Side chains at the interface of a minibinder and a DUF5615 protein

An isoleucine stands out from a helix of the target, a DUF5615 domain-containing protein from Cyanophyceae, and the first helix of an 82-residue minibinder lies across it. The structures here are computed, and each change in binding is a prediction rather than a measurement.

Target sequence: MIRLYLDEDSQDRSLLRALRARNIDAIAVQEPQTEGLIDVEQLRLATKQRRVLYSHNIGDFYQLHTEFIASGEKHSRIALLAQNYSVGEQVRAILEFISNKTAEEMESQLEFLSKYLRS

Starting binder: GEERIRELRKELRALYREAKPIQEEMNINLQEIFYLIYGAKPTEENRRALRKHIAAYMYYLPQDVKVQGQIAAVEAEIARLQ

In silico complex, binder last:
């Protein structure tokens, strides 16, 4: 089952509660000493924990993904969604994403979750 | 010393607040750009939409570059004083 890591900018308390109420395993950066981790450190931490990184920082994580591919470094996947969606829309997109994918199918891939909201 | 670092950290927080809406607009437009390139049919209407979102992204890009440069400068000065 897919497990999530919400990056520093995506860790909305209402989103976390909504995901956990649906038995989705999601964590966020919660401690001050992990606050301010740069994007590469967050992606590596999510990868170490075997979690898909969920982020609103499309440009930064797309760039980082291309650098990982070029260097041969693996990651556990990046899921991107722009900031302009409600908590309910984010939960719906995440649920569709989780129901359509397995953790093994997602190694070192990047996905835009907006595709689950366009219909 | 300590007073200067406190002042710089206040400035840094203000710069982050300025940067956030700029980055949000850039990311909204990037999402549409990626959809229009990879997910949408290559119609003339979609080409116009693509040009529109690229233009919007390019409008915000120099603003982001400026703010990120200011952030980096303040961070470097804090590091120098510590």
């Amino acid at each position: 089952m897919i497990r999530l890591y919400l990056d520093e900018d995506s860790q909305d308390r209402s989103l976390l509660r909504a995901l956990r109420a649906r038995n989705i395993d999601a964590i966020a950066v919660q401690e001050p000493q992990t606050e301010g981790l740069i994007d590469v450190e967050q992606l590596r931490l999510a990868t170490k924990q075997r979690r898909v990184l969920y982020s609103h920082n499309i440009g930064d994580f797309y760039q980082l993904h291309t650098e990982f591919i070029a260097s041969g470094e693996k990651h556990s996947r990046i899921a991107l969604l722009a900031q302009n969606y409600s908590v309910g829309e984010q939960v719906r997109a995440i649920l569709e994403f989780i129901s359509n994918k397995t953790a093994e199918e997602m190694e070192s891939q990047l996905e835009f979750l907006s595709k689950y909201l366009r219909s | 010393g300590e007073e200067r670092i406190r002042e710089l950290r206040k400035e840094l927080r203000a710069l982050y607040r300025e940067a956030k809406p700029i980055q949000e607009e850039m990311n909204i437009n990037l999402q549409e750009i990626f959809y229009l390139i990879y997910g949408a049919k290559p119609t003339e209407e979609n080409r116009r939409a693509l040009r529109k979102h690229i233009a919007a992204y390019m409008y915000y890009l120099p603003q982001d570059v400026k703010v990120q440069g200011q952030i980096a400068a303040v961070e470097a000065e804090i590091a120098r004083l510590q």

That isoleucine is target Ile58, and binder Asn27, Leu30, Gln31 and Phe34 gather around it. Each mutant makes swaps in the template, meaning the best binder so far.

What happens if we change arginine 6 to lysine and glutamate 24 to arginine? Arg6 has no lasting contact with the target, while Glu24 rests against target Gln83.

Result: The mutant is predicted to bind far more weakly. It finds no reliable position on the target, so there are no new contacts to explain the loss.

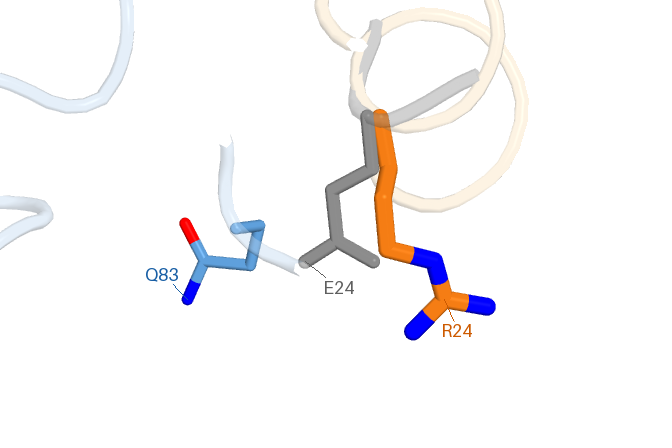
Glutamate 24 to arginine near target Gln83, overlaid on the template's pose, with the old side chain gray, the new one orange and target residues blue. Dashes in these pictures mark polar contacts in a single prediction; a bond that most other predictions lack is treated as absent in the text.

What about glutamine 31 to lysine, glutamate 32 to tyrosine and phenylalanine 34 to glutamine? Gln31 hydrogen-bonds to target Tyr85 and the Ala82 backbone, Glu32 forms a salt bridge with target Arg118, and Phe34 lies against target Ile58, Tyr62 and Phe112.

Result: A much weaker binder is expected, with no convincing placement. Losing hydrogen bonds, a charge pair and aromatic packing together is probably too costly.

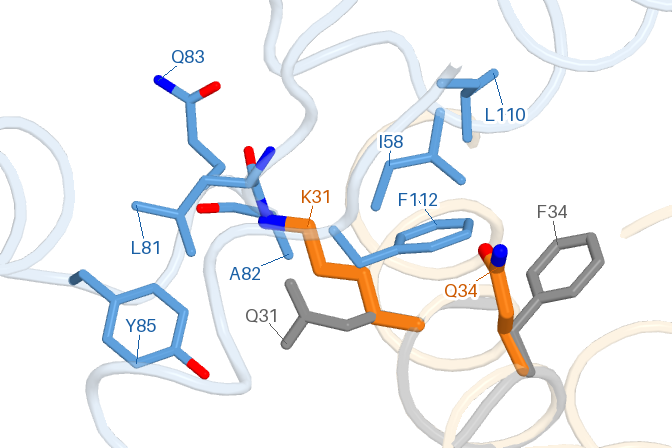
Glutamine 31 to lysine and phenylalanine 34 to glutamine, overlaid near target Ile58, Ala82 and Phe112.

How does the binder respond to changing lysine 20 to glutamate and glutamine 31 to tryptophan? Lys20 grazes target Asp9, and Gln31 fits among target Ile58, Ala82 and Ser114.

Result: Predicted binding is far weaker, and the pose is uncertain. The large ring may not fit, and Glu20 may repel Asp9.

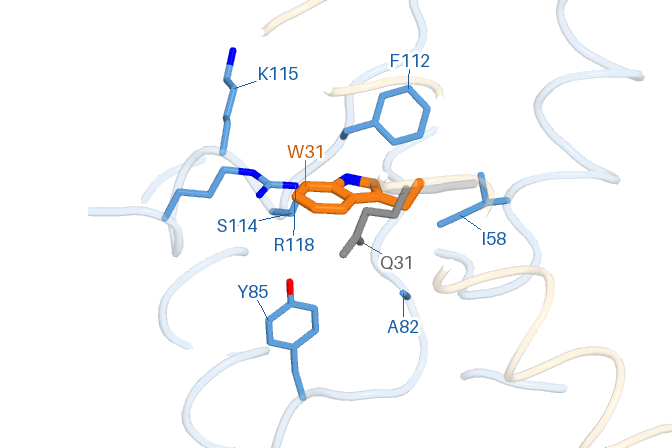
Glutamine 31 to tryptophan, overlaid near target Ile58, Ala82 and Tyr85.

What follows from glutamate 24 to lysine and glutamate 75 to arginine? Glu24 meets target Gln83, while Glu75, on the second helix, has no regular partner.

Result: This mutant is predicted to bind more tightly and becomes the template. Lys24 still meets Gln83, and Arg75 brushes target Thr34, Glu35 and Gly36. Removing negative charge may suit the target's acidic residues, although the earlier Arg24 mutant warns that charge alone is no guarantee.

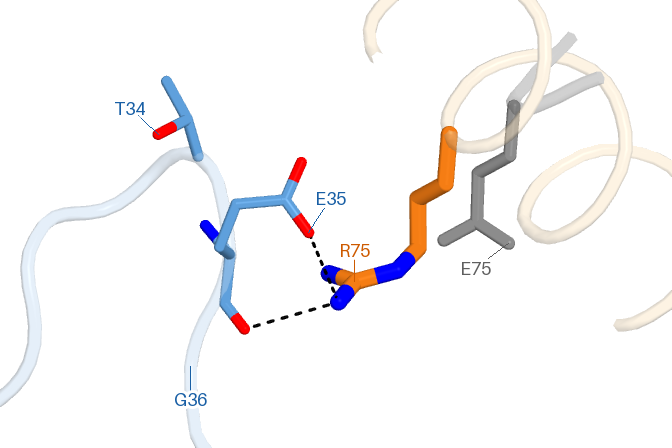
Glutamate 75 to arginine, with target Thr34, Glu35 and Gly36.

Suppose we change lysine 24 to threonine and leucine 30 to asparagine, where the old side chains touch target Gln83 and Ile58 respectively. Which way does it go?

Result: The mutant is expected to be a far weaker binder. No clear complex forms in the prediction, perhaps partly because polar asparagine is a poor neighbor for isoleucine.

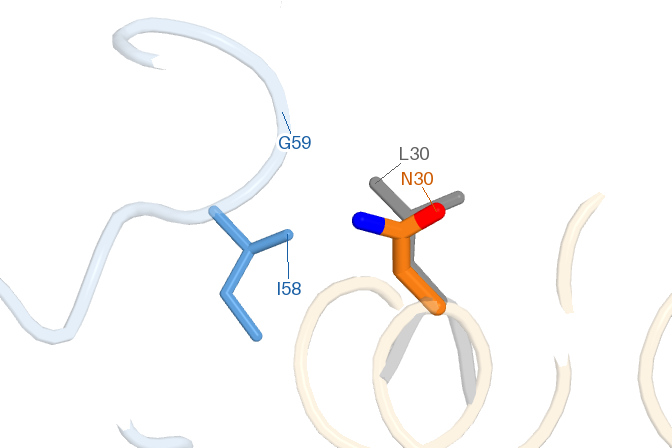
Leucine 30 to asparagine, overlaid near target Ile58 and Gly59.

Binder Ile28 leans on target Asn84, and Glu32 pairs with target Arg118. What do isoleucine 28 to histidine and glutamate 32 to glutamine do?

Result: Binding is predicted to weaken greatly, leaving no dependable pose. Glutamine cannot form the salt bridge and histidine may fit poorly, but their effects cannot be separated.

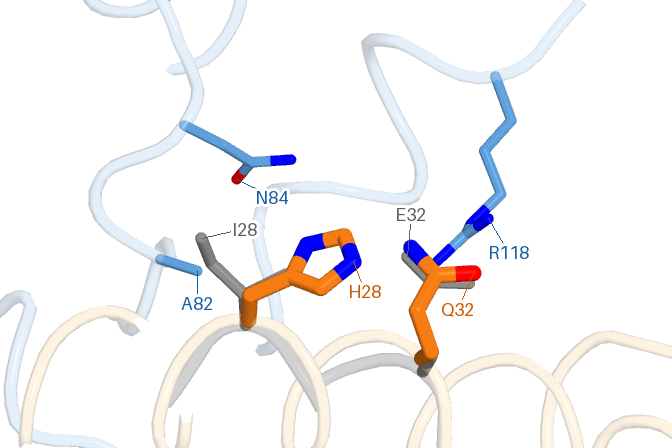
Isoleucine 28 to histidine and glutamate 32 to glutamine, overlaid near target Asn84 and Arg118.

Now take lysine 24 to leucine, glutamine 31 to asparagine and phenylalanine 34 to histidine. What comes of altering their respective contacts with target Gln83, Ala82 and Phe112?

Result: The mutant is predicted to bind much more weakly and cannot be placed with confidence. Asparagine keeps the amide but may be too short for its partners, and histidine is more polar than phenylalanine.

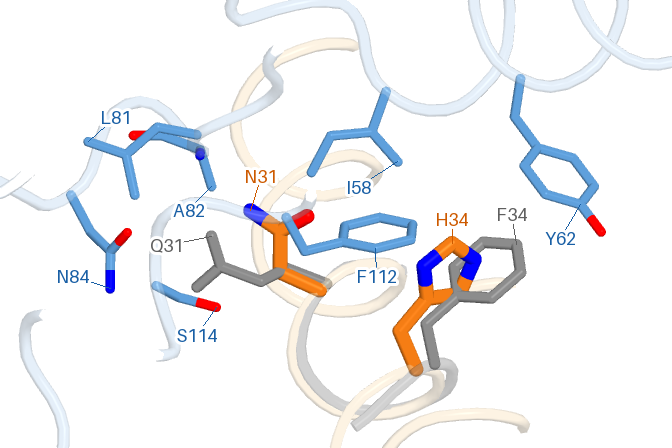
Glutamine 31 to asparagine and phenylalanine 34 to histidine, overlaid near target Ile58, Tyr62 and Ala82.

What of arginine 9 to tyrosine, phenylalanine 34 to leucine and tyrosine 35 to glutamate? Arg9 touches target Thr34, Phe34 covers the hydrophobic patch at target Ile58, and Tyr35 lies along target Arg118.

Result: A weaker binder is expected. Tyr9 still touches Thr34, and binder Glu35 gains a hydrogen bond to target Ser114 and a salt bridge with Arg118. However, Leu34 keeps target Tyr62 and Phe112 while losing Ile58, and Gln31 loses its contact with Ser114. The lost packing may outweigh the polar gains.

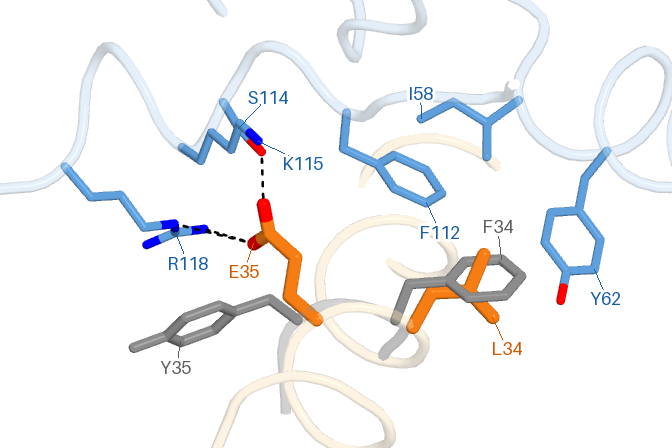
Phenylalanine 34 to leucine and tyrosine 35 to glutamate, with target Ile58, Phe112, Ser114 and Arg118.

How do glutamine 31 to glycine and arginine 75 to lysine fare? Gln31 bonds to target Ala82 and Tyr85, whereas Arg75 only skims the target around Gly36.

Result: Far weaker binding is predicted, with no settled pose. Glycine is the likelier cause, since it removes the bonding side chain and tends to loosen helices.

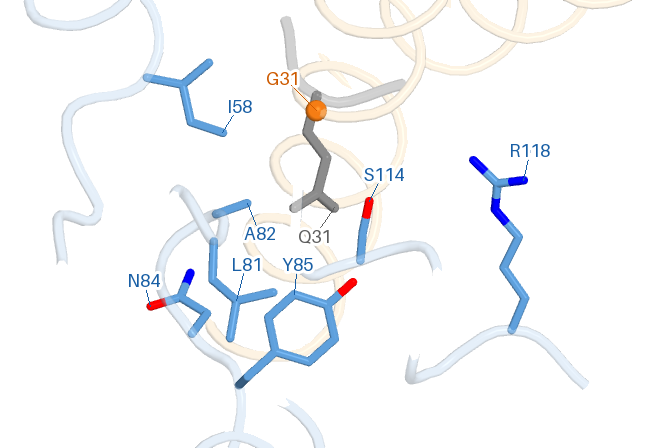
Glutamine 31 to glycine, with target Ile58, Ala82 and Tyr85.

Binder Arg9 rests on target Thr34, and Asn27 hydrogen-bonds to the backbone of target His56 and Ile58. What if we change arginine 9 to serine and asparagine 27 to isoleucine?

Result: This is expected to be a much weaker binder, and its position is unresolved. An isoleucine side chain cannot make those hydrogen bonds, which plausibly contributes.

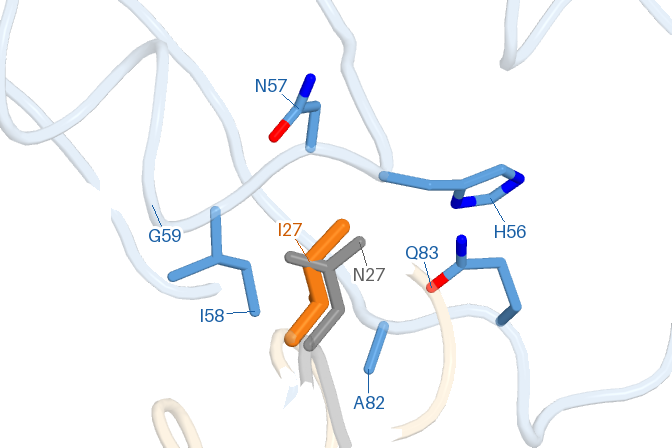
Asparagine 27 to isoleucine, overlaid near target His56, Asn57, Ile58 and Gly59.

Where do leucine 12 to histidine and glutamine 31 to leucine lead? Leu12 just reaches target Thr34, and Gln31 holds its amide against target Ala82 and Tyr85.

Result: The mutant is predicted to bind far more weakly, without a trustworthy pose. Leucine is close to glutamine in size, suggesting that position 31 needs a polar tip as well as bulk.

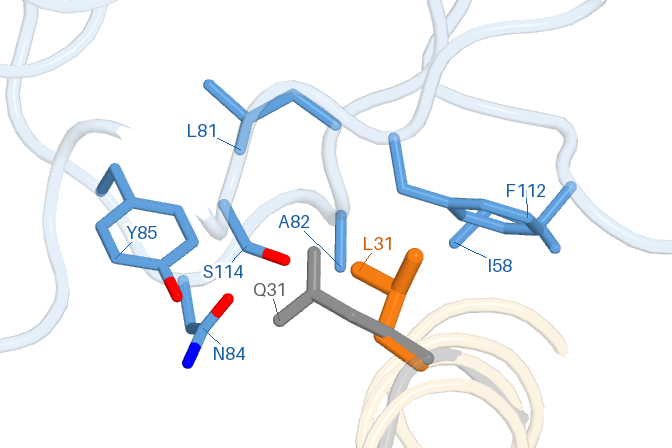
Glutamine 31 to leucine, overlaid near target Ile58, Ala82 and Tyr85.

Neither Tyr38 nor Gly39, at the end of the binder's first helix, keeps contact with the target. What do tyrosine 38 to leucine and glycine 39 to phenylalanine bring?

Result: A stronger binder is expected, and both swaps enter the template. Leu38 settles against target Phe112 and Phe39 against target Lys115, although Asn27 loses its bond to target His56. Together the swaps probably extend the buried surface.

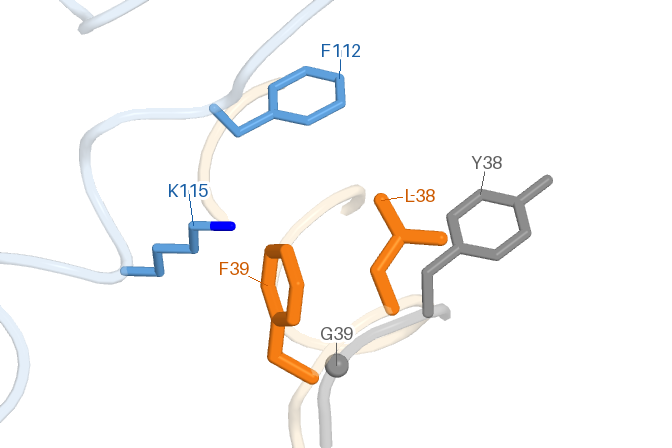
Tyrosine 38 to leucine and glycine 39 to phenylalanine, with target Phe112 and Lys115.

What should we expect from tyrosine 16 to arginine, glutamine 31 to glutamate and glutamine 68 to arginine? Tyr16 grazes target Gln33 and Thr34, Gln31 bonds to target Ala82 and Tyr85, and Gln68, on the second helix, has no stable contact.

Result: The mutant is predicted to bind more tightly and takes over as the template. Glu31 keeps both hydrogen bonds, packs against Tyr85 and adds a salt bridge with target Arg118. Arg68 pairs with target Asp60, while Arg16 has no lasting partner. Glutamate preserves glutamine's shape, and either new charge pair could account for the gain.

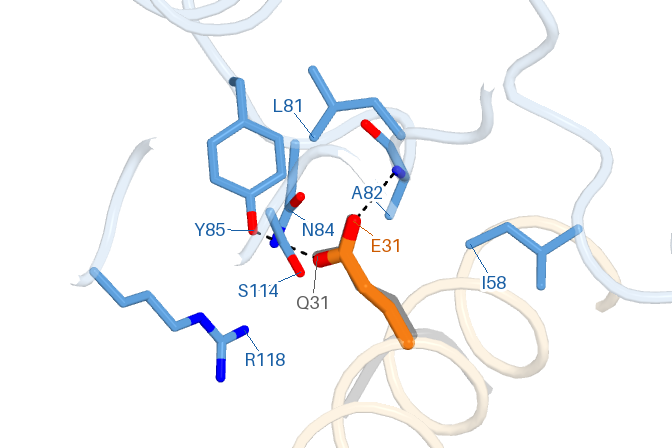
Glutamine 31 to glutamate, with target Ala82, Tyr85 and Arg118.

With Glu31 paired to target Arg118 and Phe34 against target Ile58, Tyr62 and Phe112, what do glutamate 31 to lysine and phenylalanine 34 to serine do?

Result: Predicted binding falls steeply, and no credible pose remains. Lysine would bring a positive charge near Arg118, and serine is probably too small and polar for the hydrophobic patch.

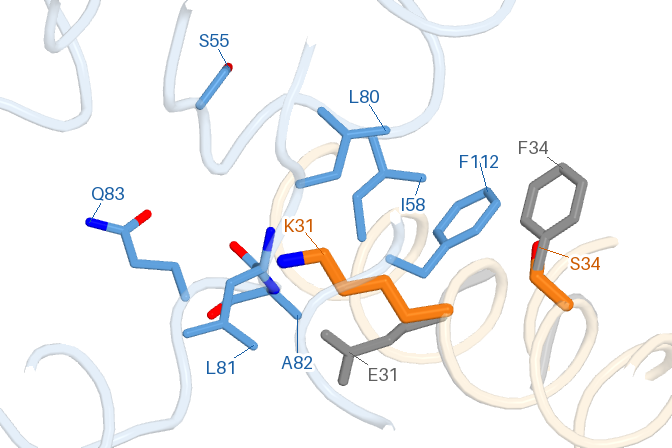
Glutamate 31 to lysine and phenylalanine 34 to serine, overlaid near target Ile58, Ala82 and Phe112.

Binder Lys20 now forms a salt bridge with target Asp9, and Leu30 still touches target Ile58. What about lysine 20 to glycine and leucine 30 to isoleucine?

Result: The mutant is predicted to bind more weakly. Ile30 stays against Ile58, but Gly20 gives up the salt bridge, and Lys24 loses a hydrogen bond that the template makes to the backbone of target Gln83. These polar losses are the likeliest explanation.

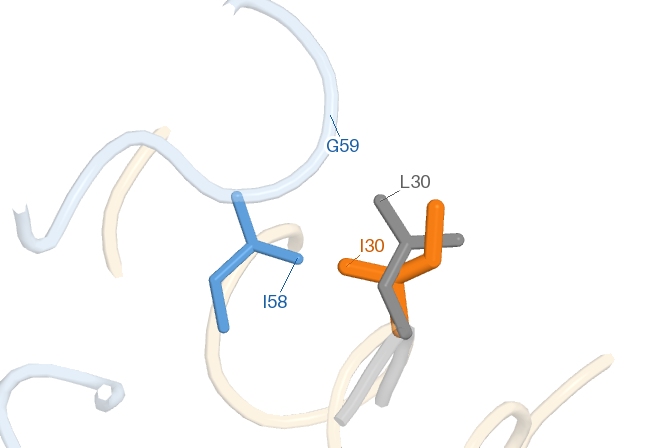
Leucine 30 to isoleucine, with target Ile58 and Gly59.

What is the effect of glutamate 32 to asparagine and arginine 75 to histidine? Glu32 pairs with target Arg118, and Arg75 lightly contacts target Glu35 and Gly36.

Result: Predicted binding is about unchanged, so the template stays. Asn32 hydrogen-bonds to Arg118, and His75 has no consistent contact. The hydrogen bond may stand in for the salt bridge, especially with Glu31 available to balance Arg118.

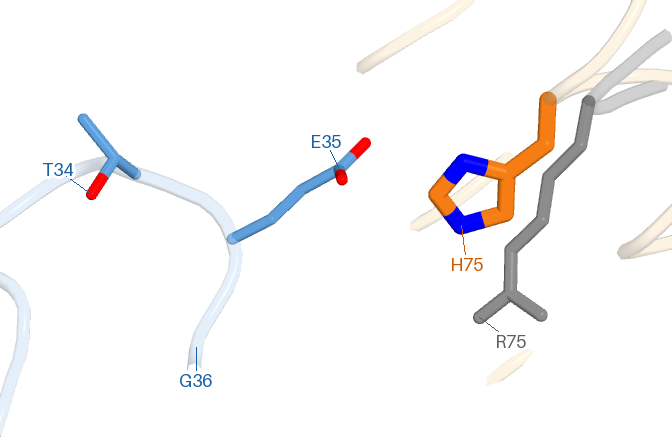
Arginine 75 to histidine, with target Thr34, Glu35 and Gly36.

The best design of the series carries Arg16, Lys24, Glu31, Leu38, Phe39, Arg68 and Arg75, and is predicted to bind far more tightly than the starting binder.

Final binder: GEERIRELRKELRALRREAKPIQKEMNINLEEIFYLILFAKPTEENRRALRKHIAAYMYYLPQDVKVRGQIAAVRAEIARLQ

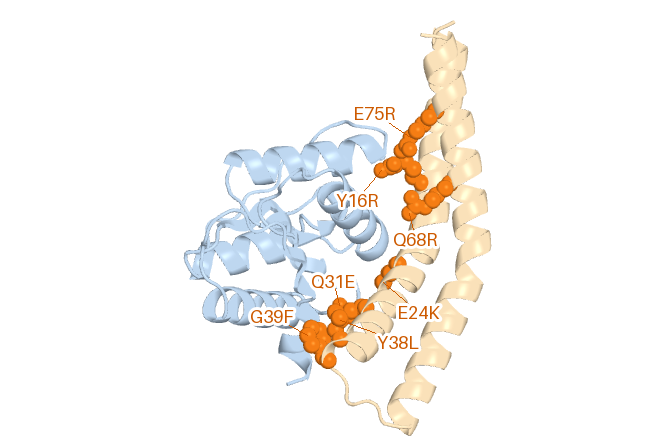
The final complex, with the target pale blue, the binder pale orange and side chains that differ from the start as orange spheres.

What, then, does this target want? The predictions favor a helix that covers target Ile58, Tyr62 and Phe112 with hydrophobic side chains: Leu30, the ring of Phe34, and Leu38, with Phe39 reaching on to target Lys115. Alongside, they favor Asn27 to bond with the target backbone, and a glutamine-shaped polar residue at position 31 to reach target Ala82 and Tyr85, with glutamate also engaging Arg118. Binder Ile28 and Tyr35 add packing against target Asn84 and Arg118.

Around that core, the predictions favor matched partners: Lys20 for target Asp9, Arg68 for target Asp60, Lys24 for target Gln83, and Glu32 for target Arg118, where asparagine also serves in the best design's setting. They disfavor mutants that make position 31 bulky, short, nonpolar or positive, replace Phe34, make Leu30 polar, or strip the amide from Asn27. Every swap comes with others, so each of these preferences remains an inference.